Minibinder design against a Pyrobaculum aerophilum CRISPR-associated protein

The target is a CRISPR-associated protein from Pyrobaculum aerophilum.

Target sequence: MIQKEDVVSRAAAVARIAVNVEMAYDVIDELARMPEKYPELFARLSRLISKVARDVDKIINEKRLDAESDKILKNAYKRLSAWPKLLEDLFAELESKDEATRANMIRKFAALAVAPDTLTNKLNKILQG

Starting binder sequence: NSSFFINLGNRLKIYFFDDDFGFLEYEIDKDEEDLEEAFEKVLDEYEEELDEEGEYTEEEKKKLRKEYLEQFKEYLREEEEEEEQ

Co-folded model of the target and the binder:
């Protein structure tokens, strides 16, 4: 019973992570296309990444990972948790720029922030083990 | 792998993005007389973090250091061009 519920709970967390990561990439794509919407899109991106971080933390706190998997997820959690501050700092600099400069900075950020979906792959490998 | 710089007035925030939908964050005090020396110290800290993760060879670290130094110098040049406006 308890082990069965733990497996279902972890799979649900992994599924939510995959959806929220995909939605975060969609927000990043929209930032590149419509940089003038950055205040709303930064807030949305911050919320999505925070949800991913919370689900990663939930998996870590189940304490059923081997040492290597635990290290991998703790590193991922650390990196994901830094996103809200990154967006806050970028927002503060953007407020001092004219519209054309803001758009260029946002497009550069969006191009750099597009990353392979390696977190979902790492999570799936952990579930298989 | 790419770096991104955010100017916060008297401080410079430095972000090194990687393939894991993440980044490592560092900060330089812009009141320092030698910004390149300060950035070299950031790179030393970054390389210590890479050693703890154990995912990079010495050759890969040297390549990354060279790329990030070039990106930092380009950032400084771009800032000088803006100030000349």
């Amino acid at each position: 019973m308890i082990q069965k519920e733990d497996v279902v709970s972890r799979a649900a967390a992994v599924a939510r992570i995959a959806v929220n990561v995909e939605m975060a990439y969609d927000v990043i794509d929209e930032l590149a296309r419509m940089p003038e919407k950055y205040p709303e899109l930064f807030a949305r991106l911050s919320r999505l990444i925070s949800k991913v971080a919370r689900d990663v933390d939930k998996i870590i706190n189940e304490k059923r990972l081997d040492a290597e998997s635990d290290k991998i997820l703790k590193n991922a959690y650390k990196r994901l948790s830094a996103w809200p501050k990154l967006l806050e700092d970028l927002f503060a600099e953007l407020e001092s720029k004219d519209e054309a400069t803001r758009a260029n900075m946002i497009r550069k950020f969006a191009a750099l922030a597009v990353a392979p979906d390696t977190l979902t792959n790492k999570l799936n490998k952990i579930l298989q083990g | 792998n790419s770096s991104f710089f955010i100017n916060l007035g008297n401080r410079l925030k430095i972000y090194f993005f990687d393939d894991d939908f993440g980044f490592l964050e560092y900060e330089i005090d812009k009141d320092e007389e030698d910004l390149e020396e300060a950035f070299e110290k950031v790179l030393d800290e970054y390389e210590e973090e890479l050693d703890e993760e154990g995912e990079y060879t010495e050759e890969e670290k040297k390549k990354l250091r060279k790329e990030y130094l070039e990106q930092f110098k380009e950032y400084l040049r771009e800032e000088e061009e803006e100030e000349e406006q």

All structures and binding outcomes here are computational predictions, and none has been measured.

The first variant, N7L, ranks higher than the starting design. Asn7, in the binder's first strand, makes a backbone hydrogen bond to the target's Glu93, whereas leucine only grazes that residue. Elsewhere, the binder's Leu8, Phe17 and Phe21 gain packing on the target's Ala92, Ala113 and Ala24, respectively, so the benefit may come from how the rest of the binder settles. This variant becomes the current lead.

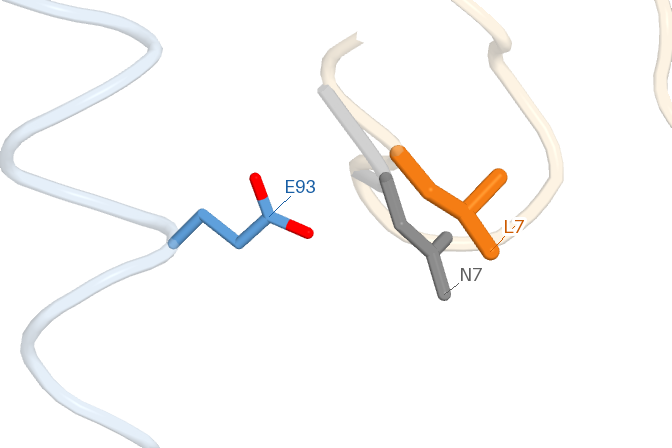
N7L beside the target's Glu93, with the old side chain in gray, the new one in orange and target residues in blue. The close-ups each come from a single predicted structure, whose polar contacts are dashed; the description keeps to bonds found in a majority of the models.

L8N/D18E ranks lower than the current lead. In the first strand, Leu8 lies against the target's Asp89, Ala92 and Glu93, and the polar asparagine keeps only Glu93. At loop position 18, glutamate preserves the salt bridge to the target's Arg79 but loses aspartate's packing on it. Either loss could be responsible.

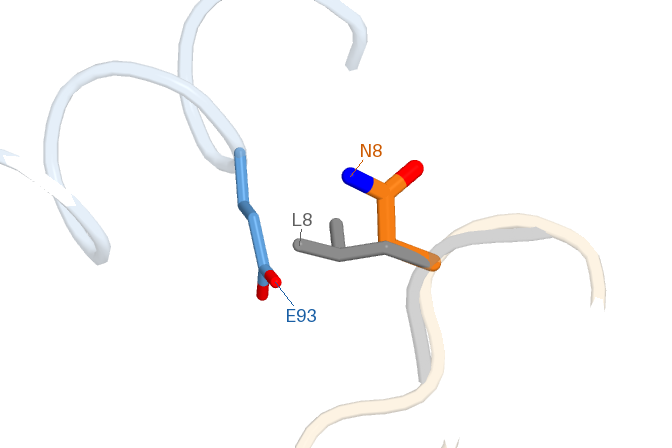
L8N near the target's Glu93, with the old binder laid onto the new pose.

I6L underperforms the lead in silico. Both side chains at this first-strand position pack on the target's Asp89, Leu90 and Glu93, so the contacts do not explain the drop. Isoleucine branches at its beta carbon, which generally suits strands and may give a better fit here.

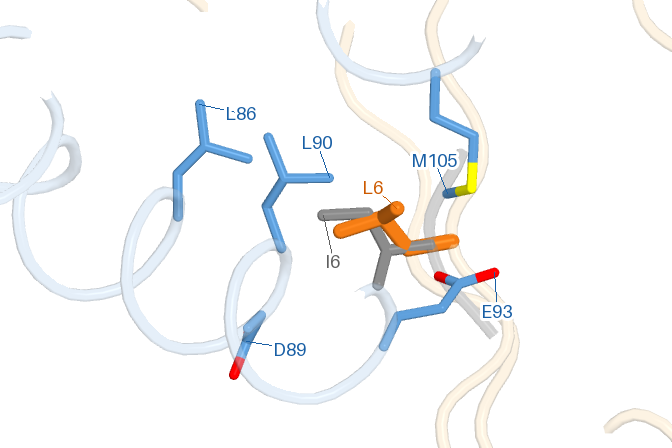
I6L among the target's Leu86, Asp89, Leu90 and Glu93.

With L24Q, predicted binding is essentially unchanged. Leu24, in the third strand, rests on the target's Lys78 and Arg79, while glutamine only brushes Arg79. That packing appears to contribute little, and the lead keeps leucine.

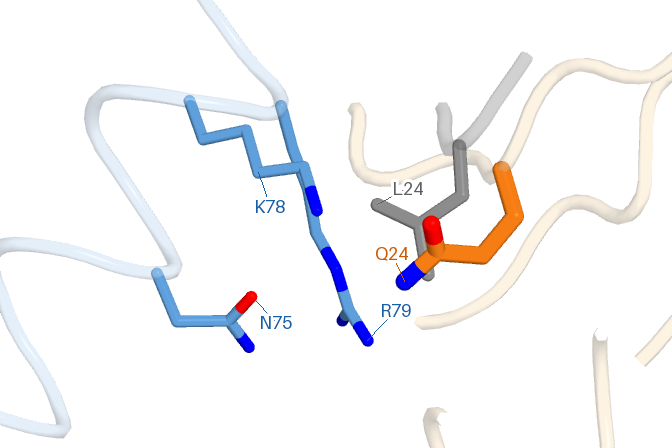
L24Q near the target's Asn75, Lys78 and Arg79.

F23Y/E25T ranks far worse. In the lead, the loop residue Phe23 packs on the target's Trp83 and Leu86 and forms a backbone hydrogen bond with its Arg79. Glu25, in the third strand, sits close to the target's like-charged Asp89. The variant has no reliable pose, so its contacts are unknown. Threonine removes a likely repulsion, which casts suspicion on adding a hydroxyl beside a hydrophobic patch, but neither mutation is isolated.

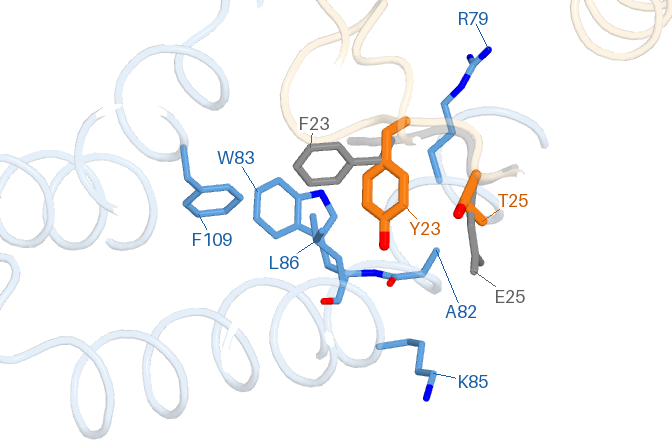
F23Y/E25T with the target's Arg79, Trp83, Lys85 and Leu86.

I6L/L7V is predicted to impair binding. In the first strand, Leu6 retains isoleucine's partners, and Val7, like Leu7, hardly reaches the target's Glu93. The binder's Phe17 also loses the target's Ala113. Since I6L ranks lower by itself, valine's effect is unclear, but it does not rescue the design.

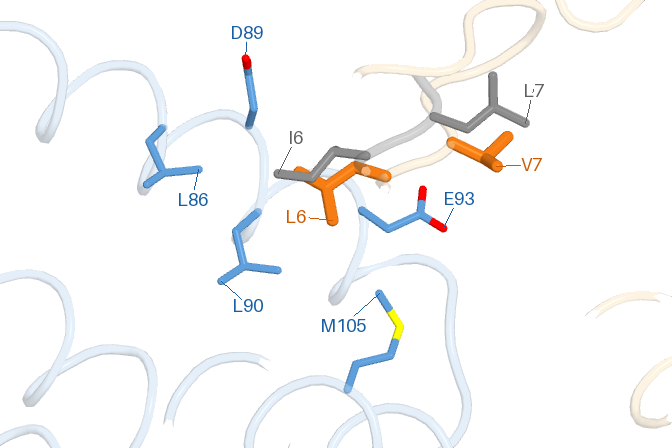
I6L/L7V beside the target's Asp89, Leu90 and Glu93.

I6N/D18N ranks lower. Asn6 hydrogen-bonds to the backbone of the target's Asp89 and still packs on Leu90 and Glu93, though a polar amide is probably a poorer partner for leucine. In the loop, Asn18 reduces the salt bridge with the target's Arg79 to a neutral hydrogen bond, and the binder's Phe17 again loses the target's Ala113. The new hydrogen bonds do not appear to repay these losses.

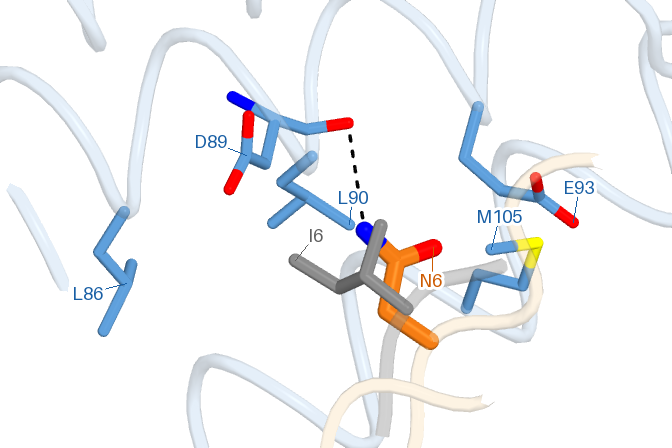
I6N among the target's Leu86, Asp89, Leu90 and Glu93.

With I6Y/F21Y, predicted binding is sharply reduced. The lead's Phe21 reaches from its loop into a largely hydrophobic pocket formed by the target's Ala24, Tyr25, Ile28, Ile49, Leu80 and Trp83, and makes a backbone hydrogen bond to Trp83. The variant cannot be placed with confidence. A hydroxyl could be costly to bury in that pocket, and a ring could be too bulky at strand position 6.

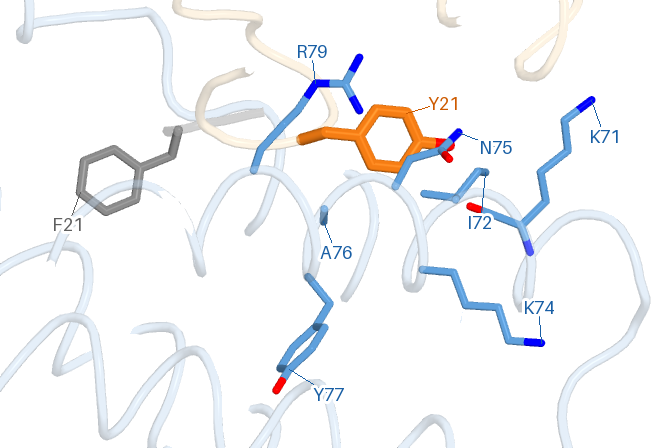
F21Y near the target's Asn75, Ala76 and Arg79, with the variant laid onto the earlier design's pose.

I6K/D20Q ranks far lower. The lead's Asp20, a loop residue, hydrogen-bonds to the target's Thr118 and forms a salt bridge with its Lys122, which neutral glutamine cannot reproduce. Lysine at position 6 might seem to suit the target's Asp89 and Glu93, but it also brings a charge to Leu90. No dependable pose emerges to show which matters more.

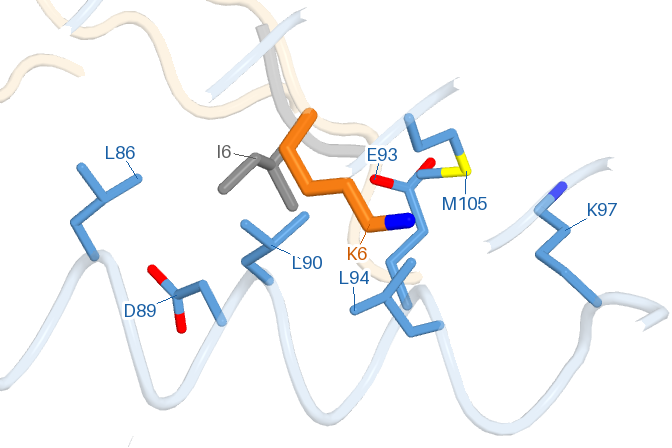
I6K near the target's Asp89, Leu90 and Glu93, with the variant laid onto the earlier design's pose.

I6E/D20S underperforms by a wide margin. Its pose is also uncertain. Glutamate in place of Ile6 would face the target's acidic Asp89 and Glu93, while serine at position 20 gives up the charge that pairs with the target's Lys122. Both changes plausibly work against the electrostatics of the site.

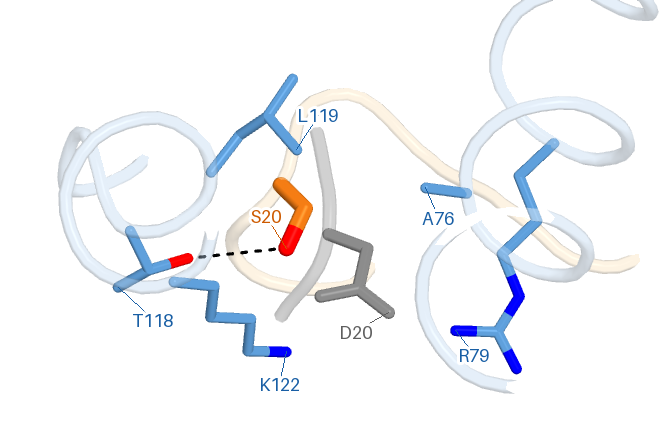
D20S near the target's Thr118, Leu119 and Lys122.

F17I/F23Y ranks much worse. In the lead, the loop residue Phe17 covers the target's Leu112 and Ala113, which the shorter isoleucine may not reach. No trustworthy pose is available to check this. Both variants containing F23Y fall steeply, making tyrosine suspect at position 23, although each carries another mutation.

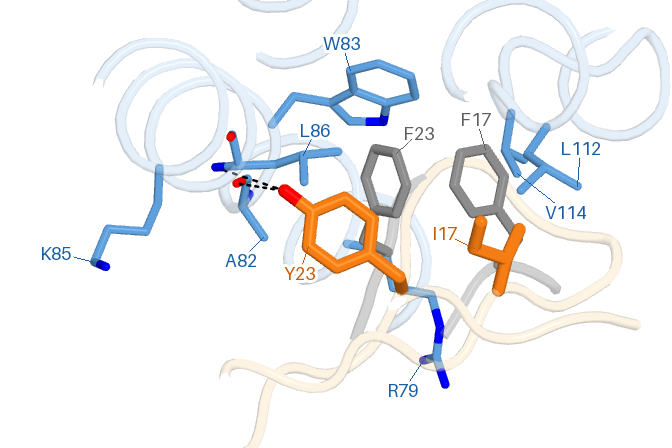
F17I/F23Y with the target's Trp83, Leu86 and Leu112.

F21A/E49M is predicted to weaken binding. Alanine removes the ring that fills the hydrophobic pocket by the target's Trp83. Methionine removes the charge with which Glu49, in the binder's first helix, pairs with the target's Lys78. The resulting pose is unreliable, and the two costs cannot be separated.

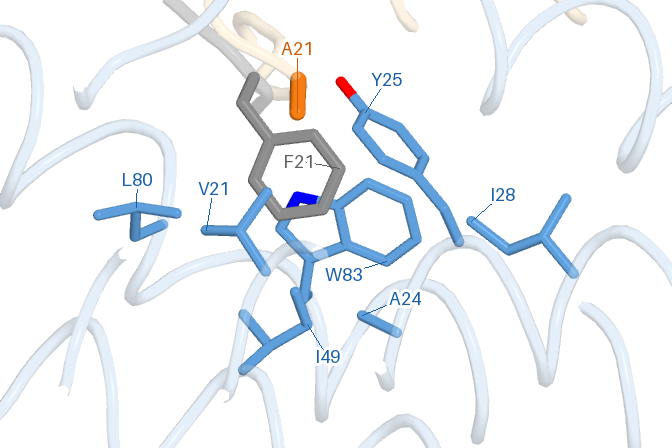
F21A among the target's Tyr25, Ile28, Ile49, Leu80 and Trp83.

S3K/E49G ranks lower. Ser3, in the first strand, has only marginal contact with the target's Leu112. Glycine at position 49 cannot form the salt bridge to the target's Lys78 and tends to destabilize helices. That makes E49G the likelier cause, but the variant has no well-defined pose to support the inference.

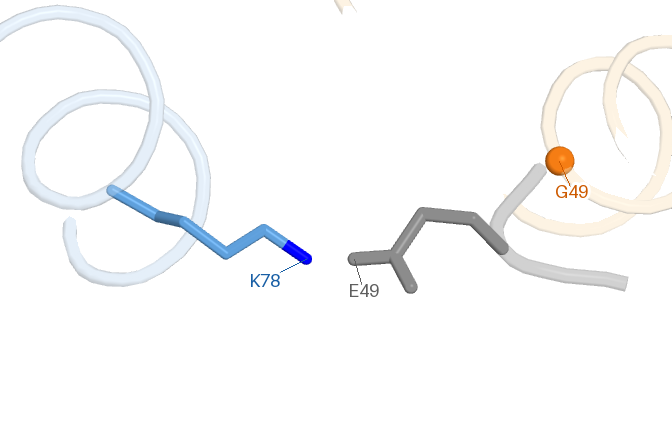
E49G beside the target's Lys78.

D19S/F23P outperforms the lead by a wide margin in silico. Loop position 19 makes only glancing contacts, with the target's Pro116 and Thr118 before and Arg79 after. Pro23 packs on the target's Ala82 and Trp83, giving up Leu86 and the backbone hydrogen bond to Arg79. The binder's Asp20 gains the target's Pro116, and its Phe21 moves from the target's Ala24, Tyr25 and Ile49 toward Ala76 and Leu119. Proline restricts the backbone and may hold the loop in a better shape, though serine could share the credit. Both mutations enter the current lead.

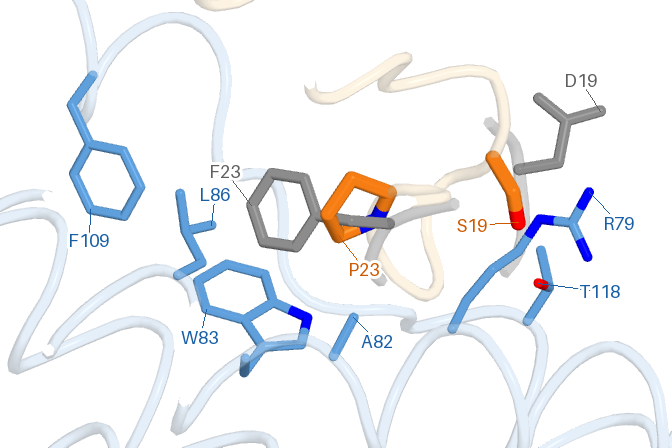
D19S/F23P with the target's Arg79, Ala82, Trp83 and Thr118.

F4L/E25Y is predicted to improve binding. In the first strand, Phe4 packs on the target's Leu90, Lys108, Phe109 and Leu112, whereas leucine only skims Leu86, Phe109 and Leu112. In the third strand, Tyr25 removes the negative charge near the target's Asp89 and packs on its Lys85, whose long side chain suits an aromatic ring. The binder's Glu55 also gains a hydrogen bond to the target's Asn75. Relief of repulsion is a reasonable explanation, but neither mutation is tested alone. The pair is carried forward.

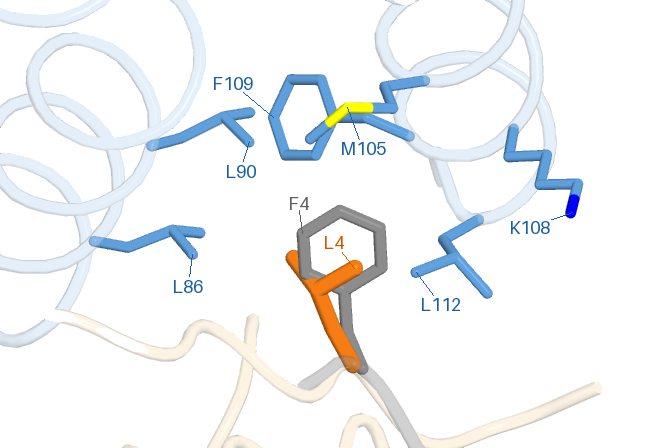
F4L near the target's Leu90, Phe109 and Leu112.

D18E/P23F ranks far below the new lead. Glu18 keeps the salt bridge to the target's Arg79 and adds packing on it, and Phe23 recovers the target's Leu86. However, the binder's Phe21 leaves the target's Ala76 and Leu119 and returns toward its Ala24 and Tyr25. This reversal suggests that loop shape matters more than the added contacts, although D18E also appears in an earlier lower-ranked variant and may contribute.

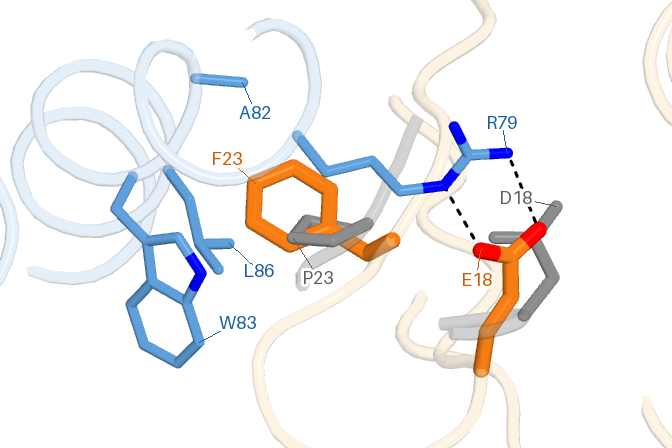
D18E/P23F with the target's Arg79, Ala82, Trp83 and Leu86.

With L50Y, predicted binding is reduced. Either side chain at this first-helix position has minimal contact with the target's Arg79. Nearby, the binder's Glu53 loses its salt bridge to the target's Lys78 and its packing on Asn75, while the binder's Phe21 trades the target's Leu80 for Arg79. The larger ring seems to act indirectly, by disturbing other contacts.

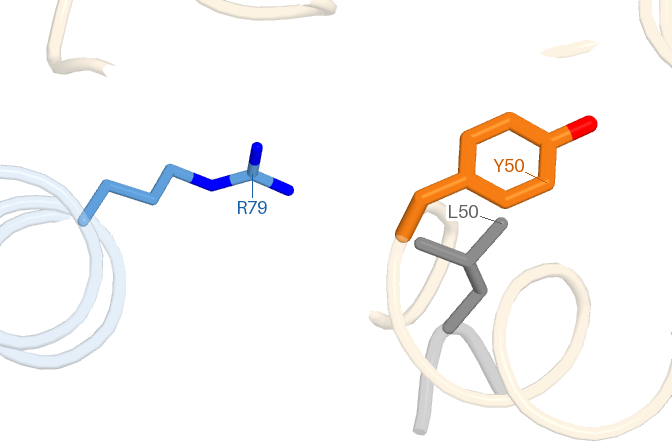
L50Y beside the target's Arg79.

Y15F ranks far worse. Tyr15, in the second strand, packs on the target's Leu86 and hydrogen-bonds to its Asp89. Phenylalanine keeps the packing but cannot make that bond, and the binder's Phe21 also loses the target's Leu80. Because only a hydroxyl is removed, the result points strongly to the hydrogen bond as an anchor.

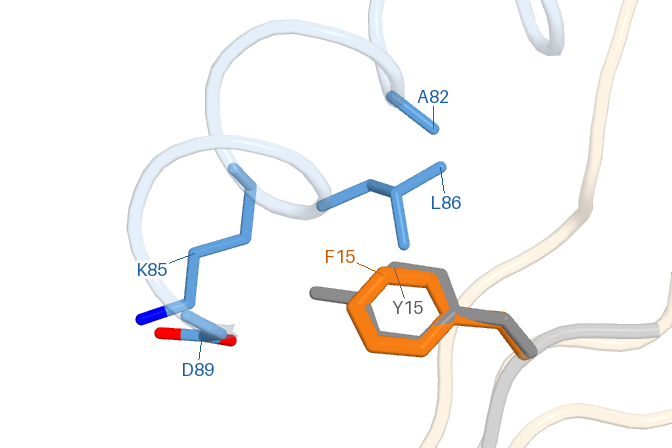
Y15F near the target's Lys85, Leu86 and Asp89.

F17K/E55D is predicted to impair binding severely. Phe17 lies on the target's Leu86 and Leu112, while lysine keeps Leu112 and hydrogen-bonds to the backbone of Ala111. At loop position 55, the shorter aspartate loses the hydrogen bond to the target's Asn75. The pose shifts, breaking the bond from the binder's Tyr15 to the target's Asp89 and pulling the binder's Leu8 off the target's Ala92 and Glu93. A charge on this hydrophobic patch may drive the shift, but E55D could contribute.

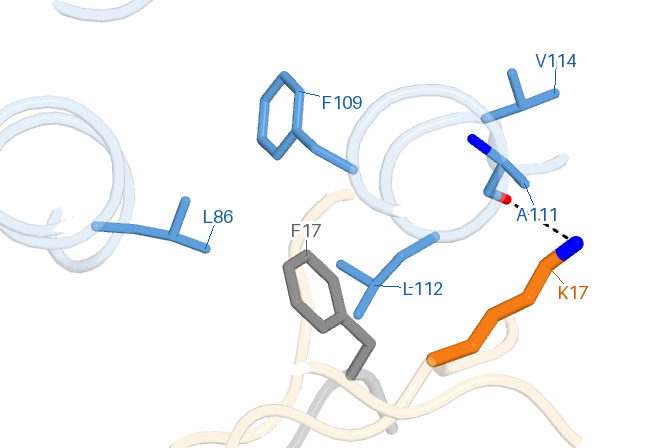
F17K near the target's Leu86, Ala111 and Leu112.

The best design overall carries F4L/N7L/D19S/F23P/E25Y. It ranks far higher than the starting design and has a confidently predicted interface.

Final binder sequence: NSSLFILLGNRLKIYFFDSDFGPLYYEIDKDEEDLEEAFEKVLDEYEEELDEEGEYTEEEKKKLRKEYLEQFKEYLREEEEEEEQ

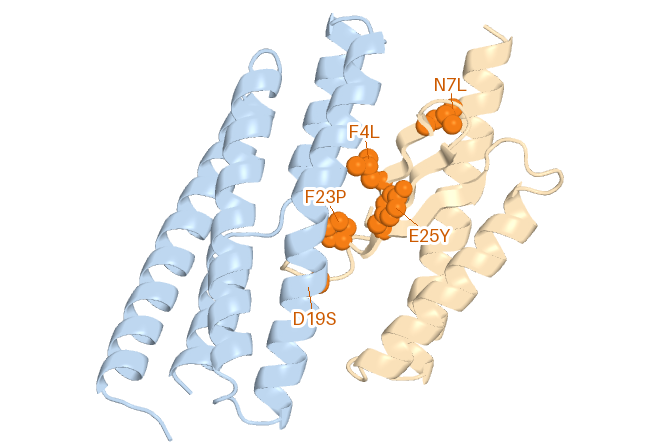
The final complex, with the target in pale blue, the binder in pale orange and side chains that differ from the start as orange spheres.

Against this target's helical face, the predictions favor hydrophobic packing bordered by matched polar groups. The clearest preferences, from single mutations, are for Tyr15, whose hydroxyl reaches the target's Asp89, for Ile6 against the target's Leu90, and for leucine over asparagine at position 7 and over tyrosine at position 50. Paired mutations support keeping Leu8 by the target's Ala92, Phe17 on its Leu86 and Leu112, Phe21 by its Leu80 and Leu119, and the compact, rigid Pro23 on its Ala82 and Trp83.

Around this core, the favored design pairs acids with the target's bases: Asp18 with Arg79, Asp20 with Lys122, Glu49 with Lys78, and Glu53 with both Lys78 and Arg79. The binder's Glu55 reaches the target's Asn75, and its Lys13 pairs with the target's Asp89. Near that aspartate, neutral Tyr25 appears preferable to an acid, while position 24 tolerates glutamine. The predictions argue against replacing Ile6, putting charges on the hydrophobic patches, using an aromatic ring at position 23, or removing the hydroxyl of Tyr15.